Side-chain changes in a minibinder against a putative acyltransferase

The target, a putative acyltransferase from Bacilli: MEDYLERGQVFALFDQDGTAELIGVYVLLKTRPGTMELVNLAIREEFRRKGYGKRLIKDALTRSKQAGIRTLEVGTANSSLGPLELYLKCGFRMTHLDLDFFRRHYPEPIFENEVECRDMVRLKHDL

The starting binder, 76 residues long: MIVKYNLSYKIVKVVIKFIKALKILEKLKKEGKLSKFEKKFLKDFKKELKKEEKKYKDEESKELLTALVKAFFKLL

This is the structural model for those sequences.
């Protein structure tokens, strides 16, 4: 039975030191048979640049492979150069651009390092 | 530390909205672009998050929503 359209999985990394603070989070959604998307990976600002992003991406790849998934997809903004570099280092390959994604989905322009977040860069990893 | 939450689609959609909002608000705060109005909106949003946290009875949903609420309080 394939129940991939009705359920989703959220994965949260917590700080183990007493407070159990949320460090980061990502979502896996099954988009079609054999394919998952890594959605909304986020590391809280205070915990960035400590390897947690790479750890979460590798966790997502491992979990997807163990679940029999053949392809893991992800998107990141054209302006998000750090995440793009990170996905590429983890073995993702760019597939296409979804032009004007952010203008269609957000009411105001968003800027990152003086670059408009305008397009979604789509990537995939074969498993 | 990595906790898996296997949630209904309805709850996952709520979580996705909260994660997106958190990412945007953190960027605005870091860039000094949060206004007093936006901070009041954030406080009201956090109150709504706590209301949603109390509505869900299963431990997985409550734990995750609690963690999201705590993260939003740190933006203030």
């Amino acid at each position: 039975m394939e129940d991939y359209l009705e359920r989703g999985q959220v994965f949260a990394l917590f700080d183990q030191d007493g407070t159990a603070e949320l460090i980061g989070v990502y979502v896996l959604l099954k988009t079609r048979p054999g394919t998952m998307e890594l959605v909304n990976l986020a590391i809280r600002e205070e915990f960035r640049r400590k390897g947690y992003g790479k750890r979460l991406i590798k966790d997502a790849l491992t979990r997807s492979k163990q679940a029999g998934i053949r392809t893991l997809e992800v998107g990141t903004a054209n302006s998000s150069l750090g995440p793009l570099e990170l996905y590429l280092k983890c073995g993702f390959r760019m597939t296409h651009l979804d032009l004007d994604f952010f203008r269609r989905h957000y009411p105001e322009p968003i800027f990152e390092n003086e670059v408009e977040c305008r397009d979604m860069v789509r990537l995939k990893h074969d498993l | 530390m990595i906790v898996k939450y296997n949630l209904s689609y309805k709850i996952v959609k709520v979580v996705i909205k909260f994660i997106k909002a958190l990412k945007i608000l953190e960027k605005l705060k870091k860039e000094g672009k949060l206004s007093k109005f936006e901070k009041k909106f954030l406080k009201d949003f956090k109150k709504e998050l706590k209301k949603e946290e109390k509505k869900y009875k299963d431990e997985e949903s409550k734990e995750l929503l609690t963690a999201l609420v705590k993260a939003f309080f740190k933006l203030l």

The site centres on a β-sheet of the target. A short binder strand pairs with the edge running from target Val10 to Phe14, and binder Ile2 lies against target Phe11, Leu13, Leu56 and Asp59. The binder's first helix covers target Val25, Val27 and Asn40, while its third reaches target Glu21, Arg44 and Glu46. Nothing here has been assayed; all structures and effects on binding are model predictions.

Each mutant is built from and compared with the current lead, initially the starting binder. Residues belong to the binder unless identified as the target's.

With serine in place of Ile2, alanine in place of Leu7, lysine in place of Glu26 and isoleucine in place of Lys74, predicted binding would be severely compromised. No reliable complex emerges. Ile2 and Leu7 normally cover hydrophobic target surface, and Lys74 forms salt bridges with target Glu21 and Glu46, so several supports probably go at once.

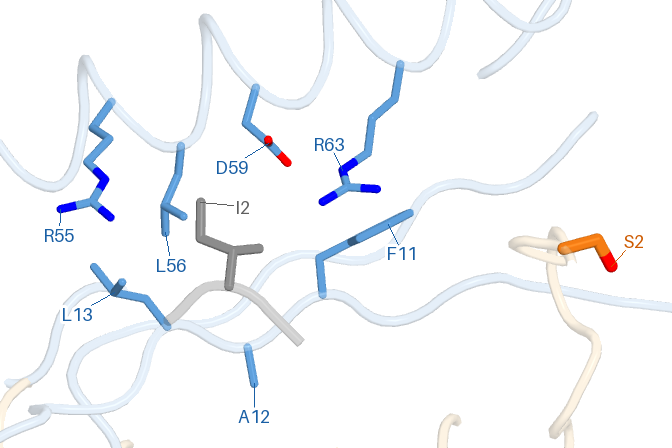
Serine (orange) in place of Ile2 (gray), overlaid on the earlier pose, with target residues including Phe11, Leu13 and Leu56 in blue. Each close-up shows one of several predicted models, with close polar atoms joined by dashes; some don't hold up in repeat predictions, and the text doesn't count them.

All told, the mutant with leucine in place of Lys4 and Lys70, arginine in place of Tyr9 and histidine in place of Lys30 is predicted to bind more weakly. The binder sits differently, with Leu4 reaching target Leu13 and Asp59, while His30 lacks the lysine's salt bridge to target Glu45. Leu4 may be competing for the patch that Ile2 occupies in the current lead.

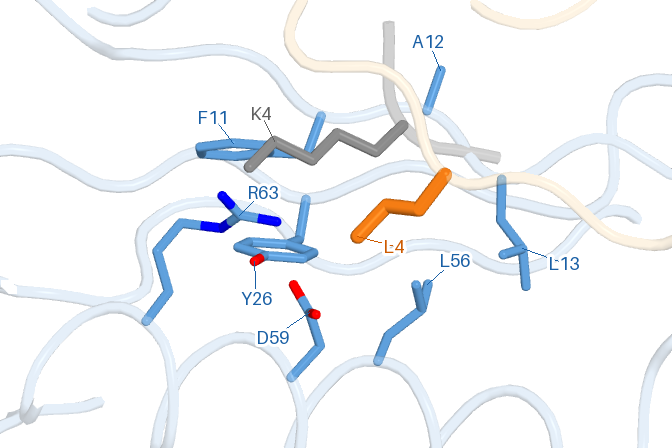
Leucine in place of Lys4 near target Phe11, Leu13 and Asp59, with the old binder overlaid on the new pose.

For glutamate in place of Tyr5, asparagine in place of Lys20 and Lys70, and valine in place of Ile24, the prediction is much weaker binding. The mutant cannot be placed with confidence. One plausible cause is that a charged group replaces the ring covering target Val10 and Phe14.

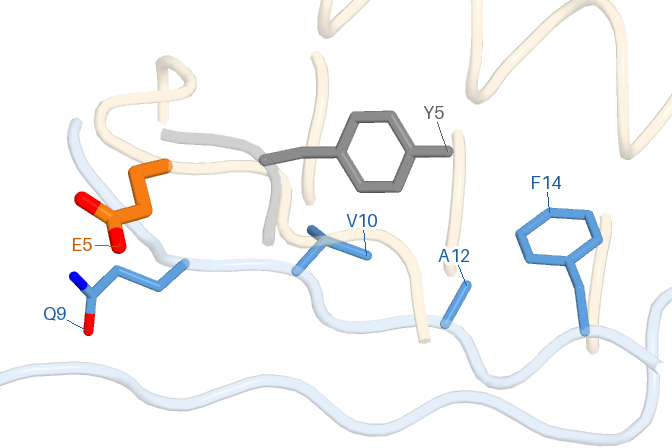
Glutamate in place of Tyr5, beside target Val10, Ala12 and Phe14.

A mutant with asparagine in place of Lys4, tyrosine in place of Asn6 and Leu7, and valine in place of Ile16 is expected to bind less tightly than the current lead. The loop after the strand loses its hydrogen bonds to target Arg7 and Gly8, and the shorter Val16 no longer reaches target Val27. New contacts elsewhere apparently do not compensate.

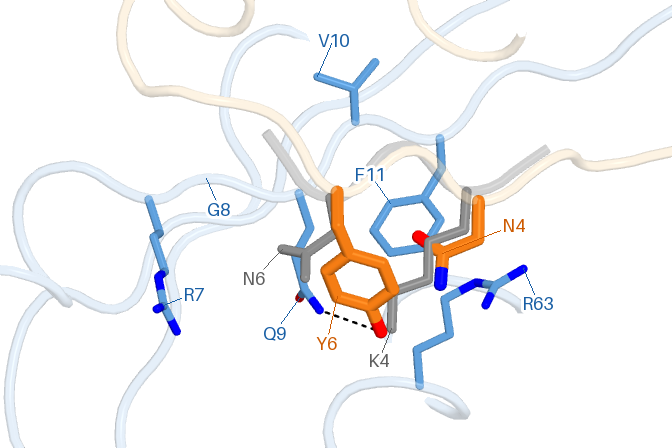
Asparagine in place of Lys4 and tyrosine in place of Asn6, near target Arg7, Gln9 and Phe11.

Isoleucine in place of Lys4, glycine in place of Asn6, arginine in place of Lys23 and glutamine in place of Lys74 send computed affinity sharply down. There is no dependable structure to inspect. Glycine may loosen the loop, and neutral glutamine cannot reproduce the salt bridges of Lys74.

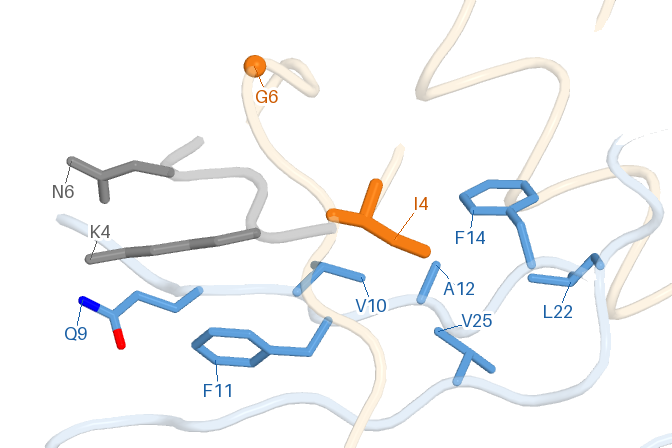
Isoleucine in place of Lys4 and glycine in place of Asn6, overlaid on the earlier pose near target Gln9, Val10 and Phe11.

If lysine were put in place of Phe37 and valine in place of Ala71, predicted binding would improve. Ala71 only grazes target Arg44, whereas valine rests against both that residue and target Leu22, suggesting that it fills a small gap. Lys37 meets target Pro107, where phenylalanine had no lasting contact. Either change could be responsible, and both pass into the current lead.

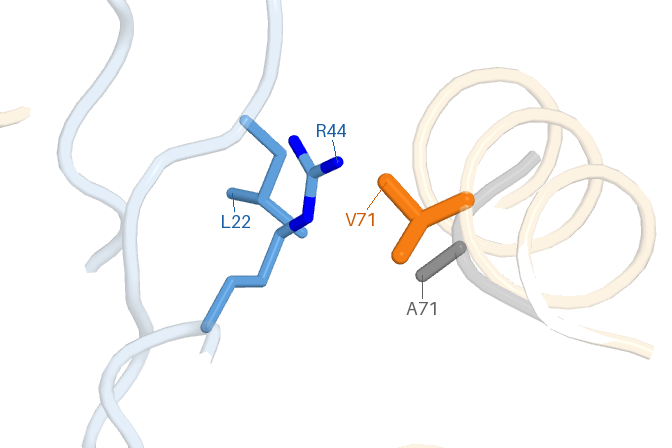
Valine in place of Ala71, with target Leu22 and Arg44.

Taken together, phenylalanine in place of Val3, arginine in place of Leu7, threonine in place of Lys20 and glutamate in place of Lys70 weaken modelled binding. Phe3 keeps valine's backbone hydrogen bond to target Ala12 and its contact with target Phe14. The likelier cost is at position 7, where arginine leaves the hydrophobic target Val10 for target Gly8.

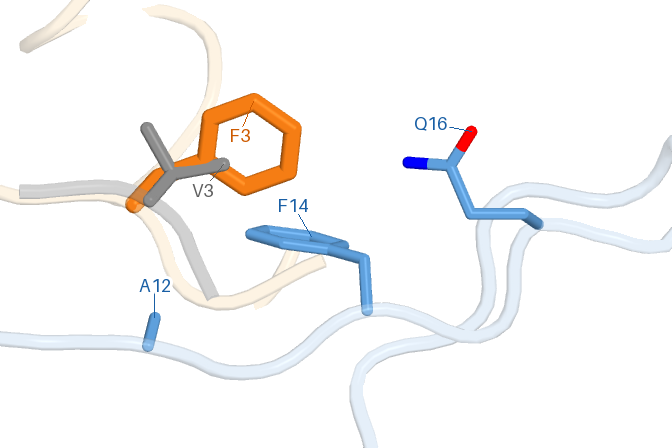
Phenylalanine in place of Val3, near target Ala12, Phe14 and Gln16.

For alanine in place of Val12, threonine in place of Ile19, methionine in place of Leu64 and tryptophan in place of Ala67, the computed verdict is weaker binding. Thr19 gains a hydrogen bond to target Asn40 but gives up target Val25, and Ala12 scarcely reaches target Gly8. Trp67 spreads over more surface, yet Tyr5 loses its packing against target Ala12 and Phe14, perhaps through crowding.

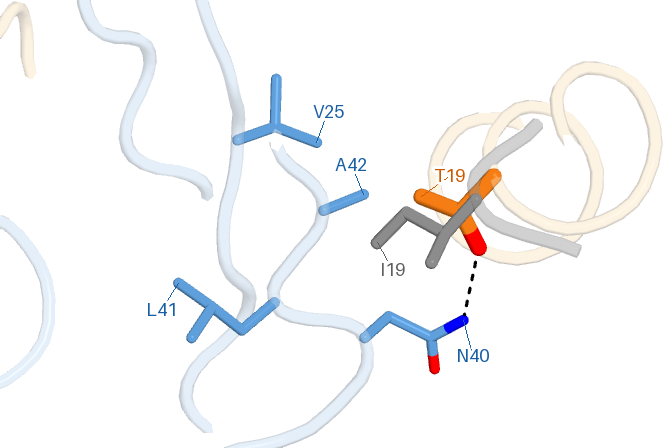
Threonine in place of Ile19, near target Val25, Asn40 and Ala42.

The mutant with leucine in place of Met1, tryptophan in place of Ile2 and Tyr5, and asparagine in place of Lys74 is expected to bind far less tightly than the current lead. Trp2 touches more of the target than isoleucine does, but positions 5 and 67 lose target Phe14, and the salt bridges at position 74 vanish. Added bulk seems a poor exchange for these interactions.

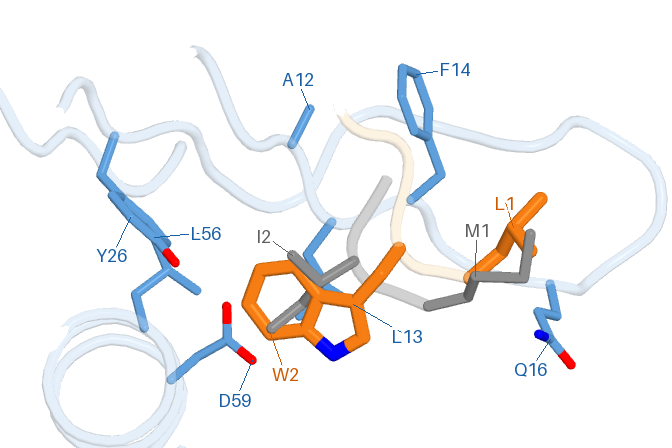
Tryptophan in place of Ile2 and leucine in place of Met1, near target Leu13, Gln16, Tyr26 and Leu56.

With glutamine in place of both Leu7 and Val71, predicted affinity falls steeply. Gln7 makes a backbone hydrogen bond to target Gly8 but no longer covers target Val10, and Gln71 trades packing against target Arg44 for a hydrogen bond. Polar groups must shed water to form such bonds, which may explain why they do not repay the lost packing.

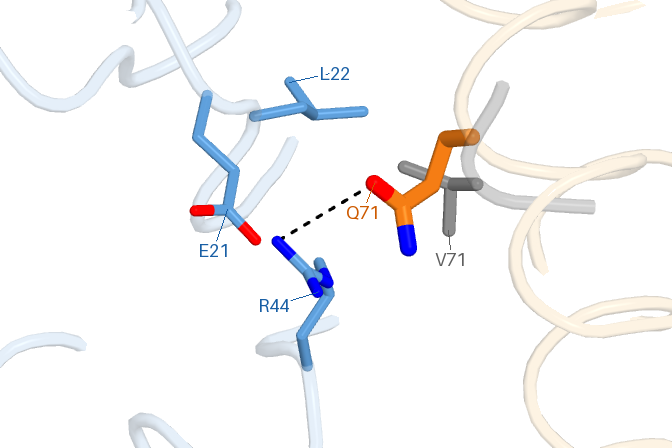
Glutamine in place of Val71, beside target Glu21, Leu22 and Arg44.

Were leucine put in place of Met1, Ile2 and Phe18, and glutamine in place of Ser8, modelled binding would suffer. Leu2 misses target Leu56, which isoleucine reaches, and Leu18 loses the ring's contact with target Leu22. Both positions remain hydrophobic, so shape and reach appear to matter too.

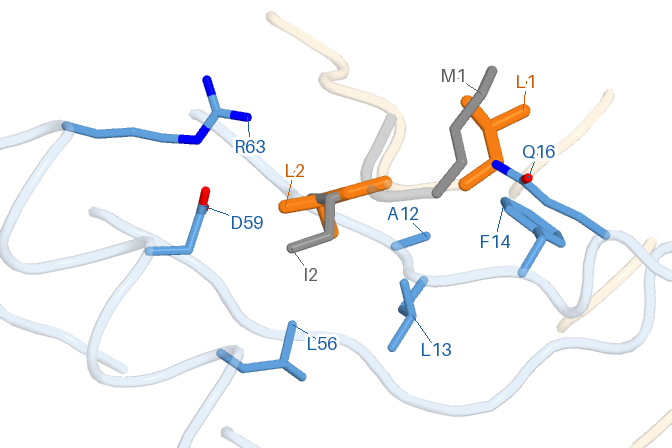
Leucine in place of Ile2 and Met1, near target Leu13, Phe14 and Leu56.

Overall, the mutant with phenylalanine in place of Lys4, methionine in place of the binder's own Leu22, leucine in place of Glu26 and isoleucine in place of Val71 is predicted to bind much more weakly. Its placement is too uncertain to reveal why. Leucine cannot keep the salt bridge from Glu26 to target Arg48, but any of the changes might contribute.

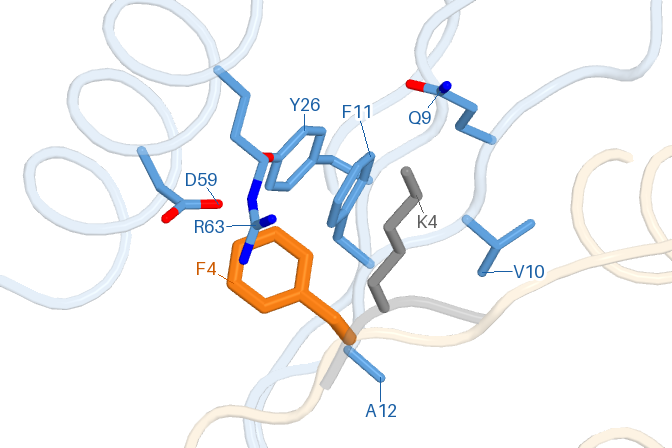
Phenylalanine in place of Lys4, overlaid on the earlier pose near target Gln9 and Phe11.

For tyrosine in place of Ile2 and histidine in place of Val12, the prediction is far poorer binding. Tyr2 makes a backbone hydrogen bond to target Phe14 but abandons the patch around target Leu13 and Leu56. His12 adds contact with target Val27, while Leu7 comes away from target Val10. Lost hydrophobic packing is again a likely explanation.

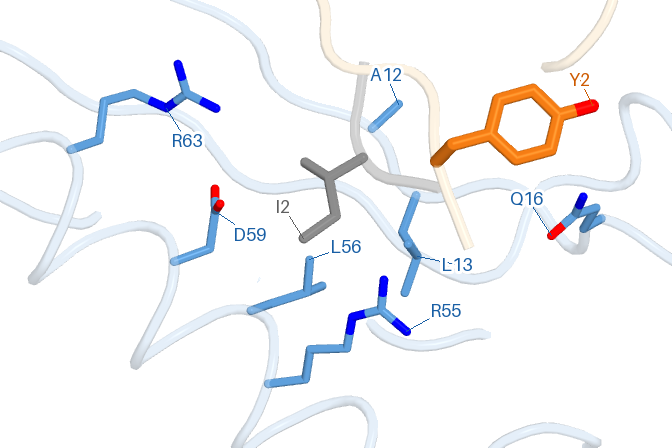
Tyrosine in place of Ile2, with target Leu13, Leu56 and Asp59.

A mutant with aspartate in place of Tyr9, asparagine in place of Lys13, and methionine in place of Ile19 and Leu64 is expected to bind more tightly than the current lead. The long, flexible Met19 retains target Val25, Asn40 and Ala42 and also reaches target Tyr26. The other changed residues hardly meet the target, making Met19 the likeliest contributor, though it is not tested alone and Ile2 also gains a hydrogen bond to target Arg63. All four changes are kept.

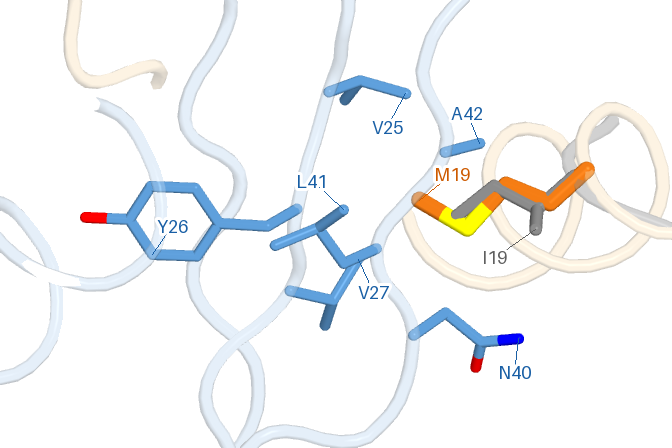
Methionine in place of Ile19, near target Val25, Tyr26, Asn40 and Ala42.

Lysine in place of Val3, leucine in place of Ile16, arginine in place of Lys30 and threonine in place of Ser35 move computed affinity up. Leu16 settles against target Val27, which isoleucine only brushes in the current lead, and this closer fit may account for the gain. Lys3 preserves the backbone bond to target Ala12, while Arg30 and Thr35 make no persistent contact. These changes are all carried forward.

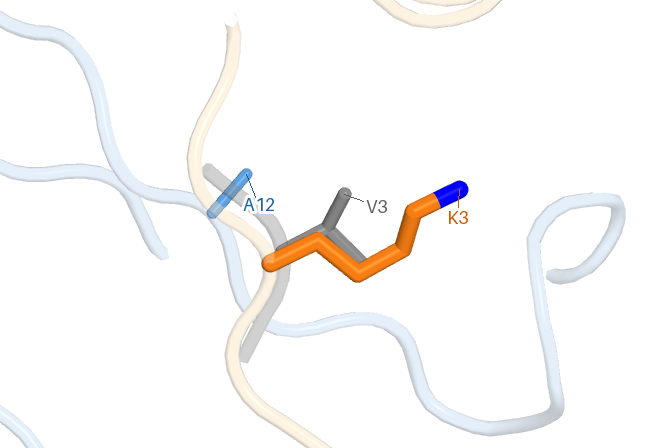
Lysine in place of Val3, opposite target Ala12.

With asparagine in place of Asp9, tryptophan in place of Leu16, valine in place of Met19 and phenylalanine in place of Lys70, predicted binding would be greatly impaired. No trustworthy arrangement is found. Tryptophan may be too large beside target Val27, and valine too short for the surface that methionine spans.

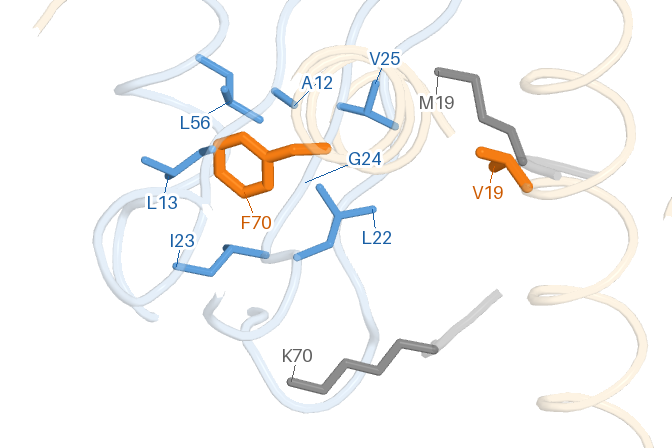
Phenylalanine in place of Lys70 and valine in place of Met19, overlaid on the earlier pose near target Ala12, Leu22 and Val25.

The best design therefore carries Lys3, Asp9, Asn13, Leu16, Met19, Arg30, Thr35, Lys37, Met64 and Val71. Its interface is modelled with confidence, and it is predicted to bind far better than the starting binder.

Its sequence: MIKKYNLSDKIVNVVLKFMKALKILEKLKREGKLTKKEKKFLKDFKKELKKEEKKYKDEESKEMLTALVKVFFKLL

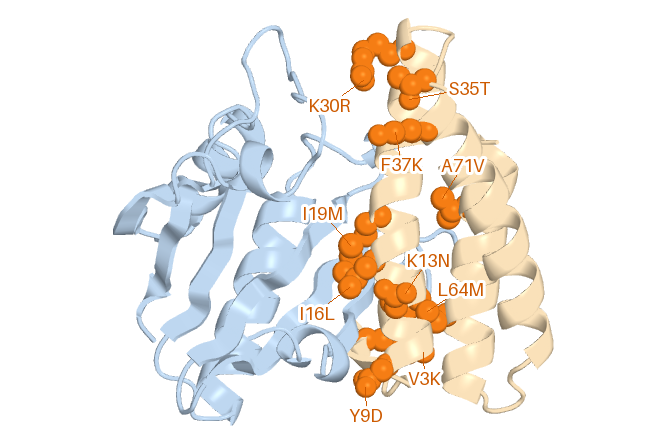
The final complex, with the target pale blue, the binder pale orange and side chains that differ from the start as orange spheres.

Against this target, the predictions favor a strand whose backbone pairs with target Ala12 and Val10 through positions 3 and 5, surrounded by well-fitted hydrophobic side chains. These are isoleucine at 2 for target Leu13 and Leu56, tyrosine at 5 for target Phe14, and leucine at 7 for target Val10. On the helices, they favor leucine at 16 for target Val27, phenylalanine at 18 for target Leu22, methionine at 19 across the sheet, and compact valine at 71 beside target Arg44. At the rim, Glu26 and Lys74 supply opposite charges to target Arg48 and Glu21.

Because the changes come in groups, the cautions are inferences. The predictions disfavor polar residues at 7, 19 and 71, bulky rings at 2, 12, 16 and 67, and replacement of Lys4 or Lys74. They generally prefer a modest extension of existing packing to extra bulk or to a hydrogen bond gained at the expense of that packing.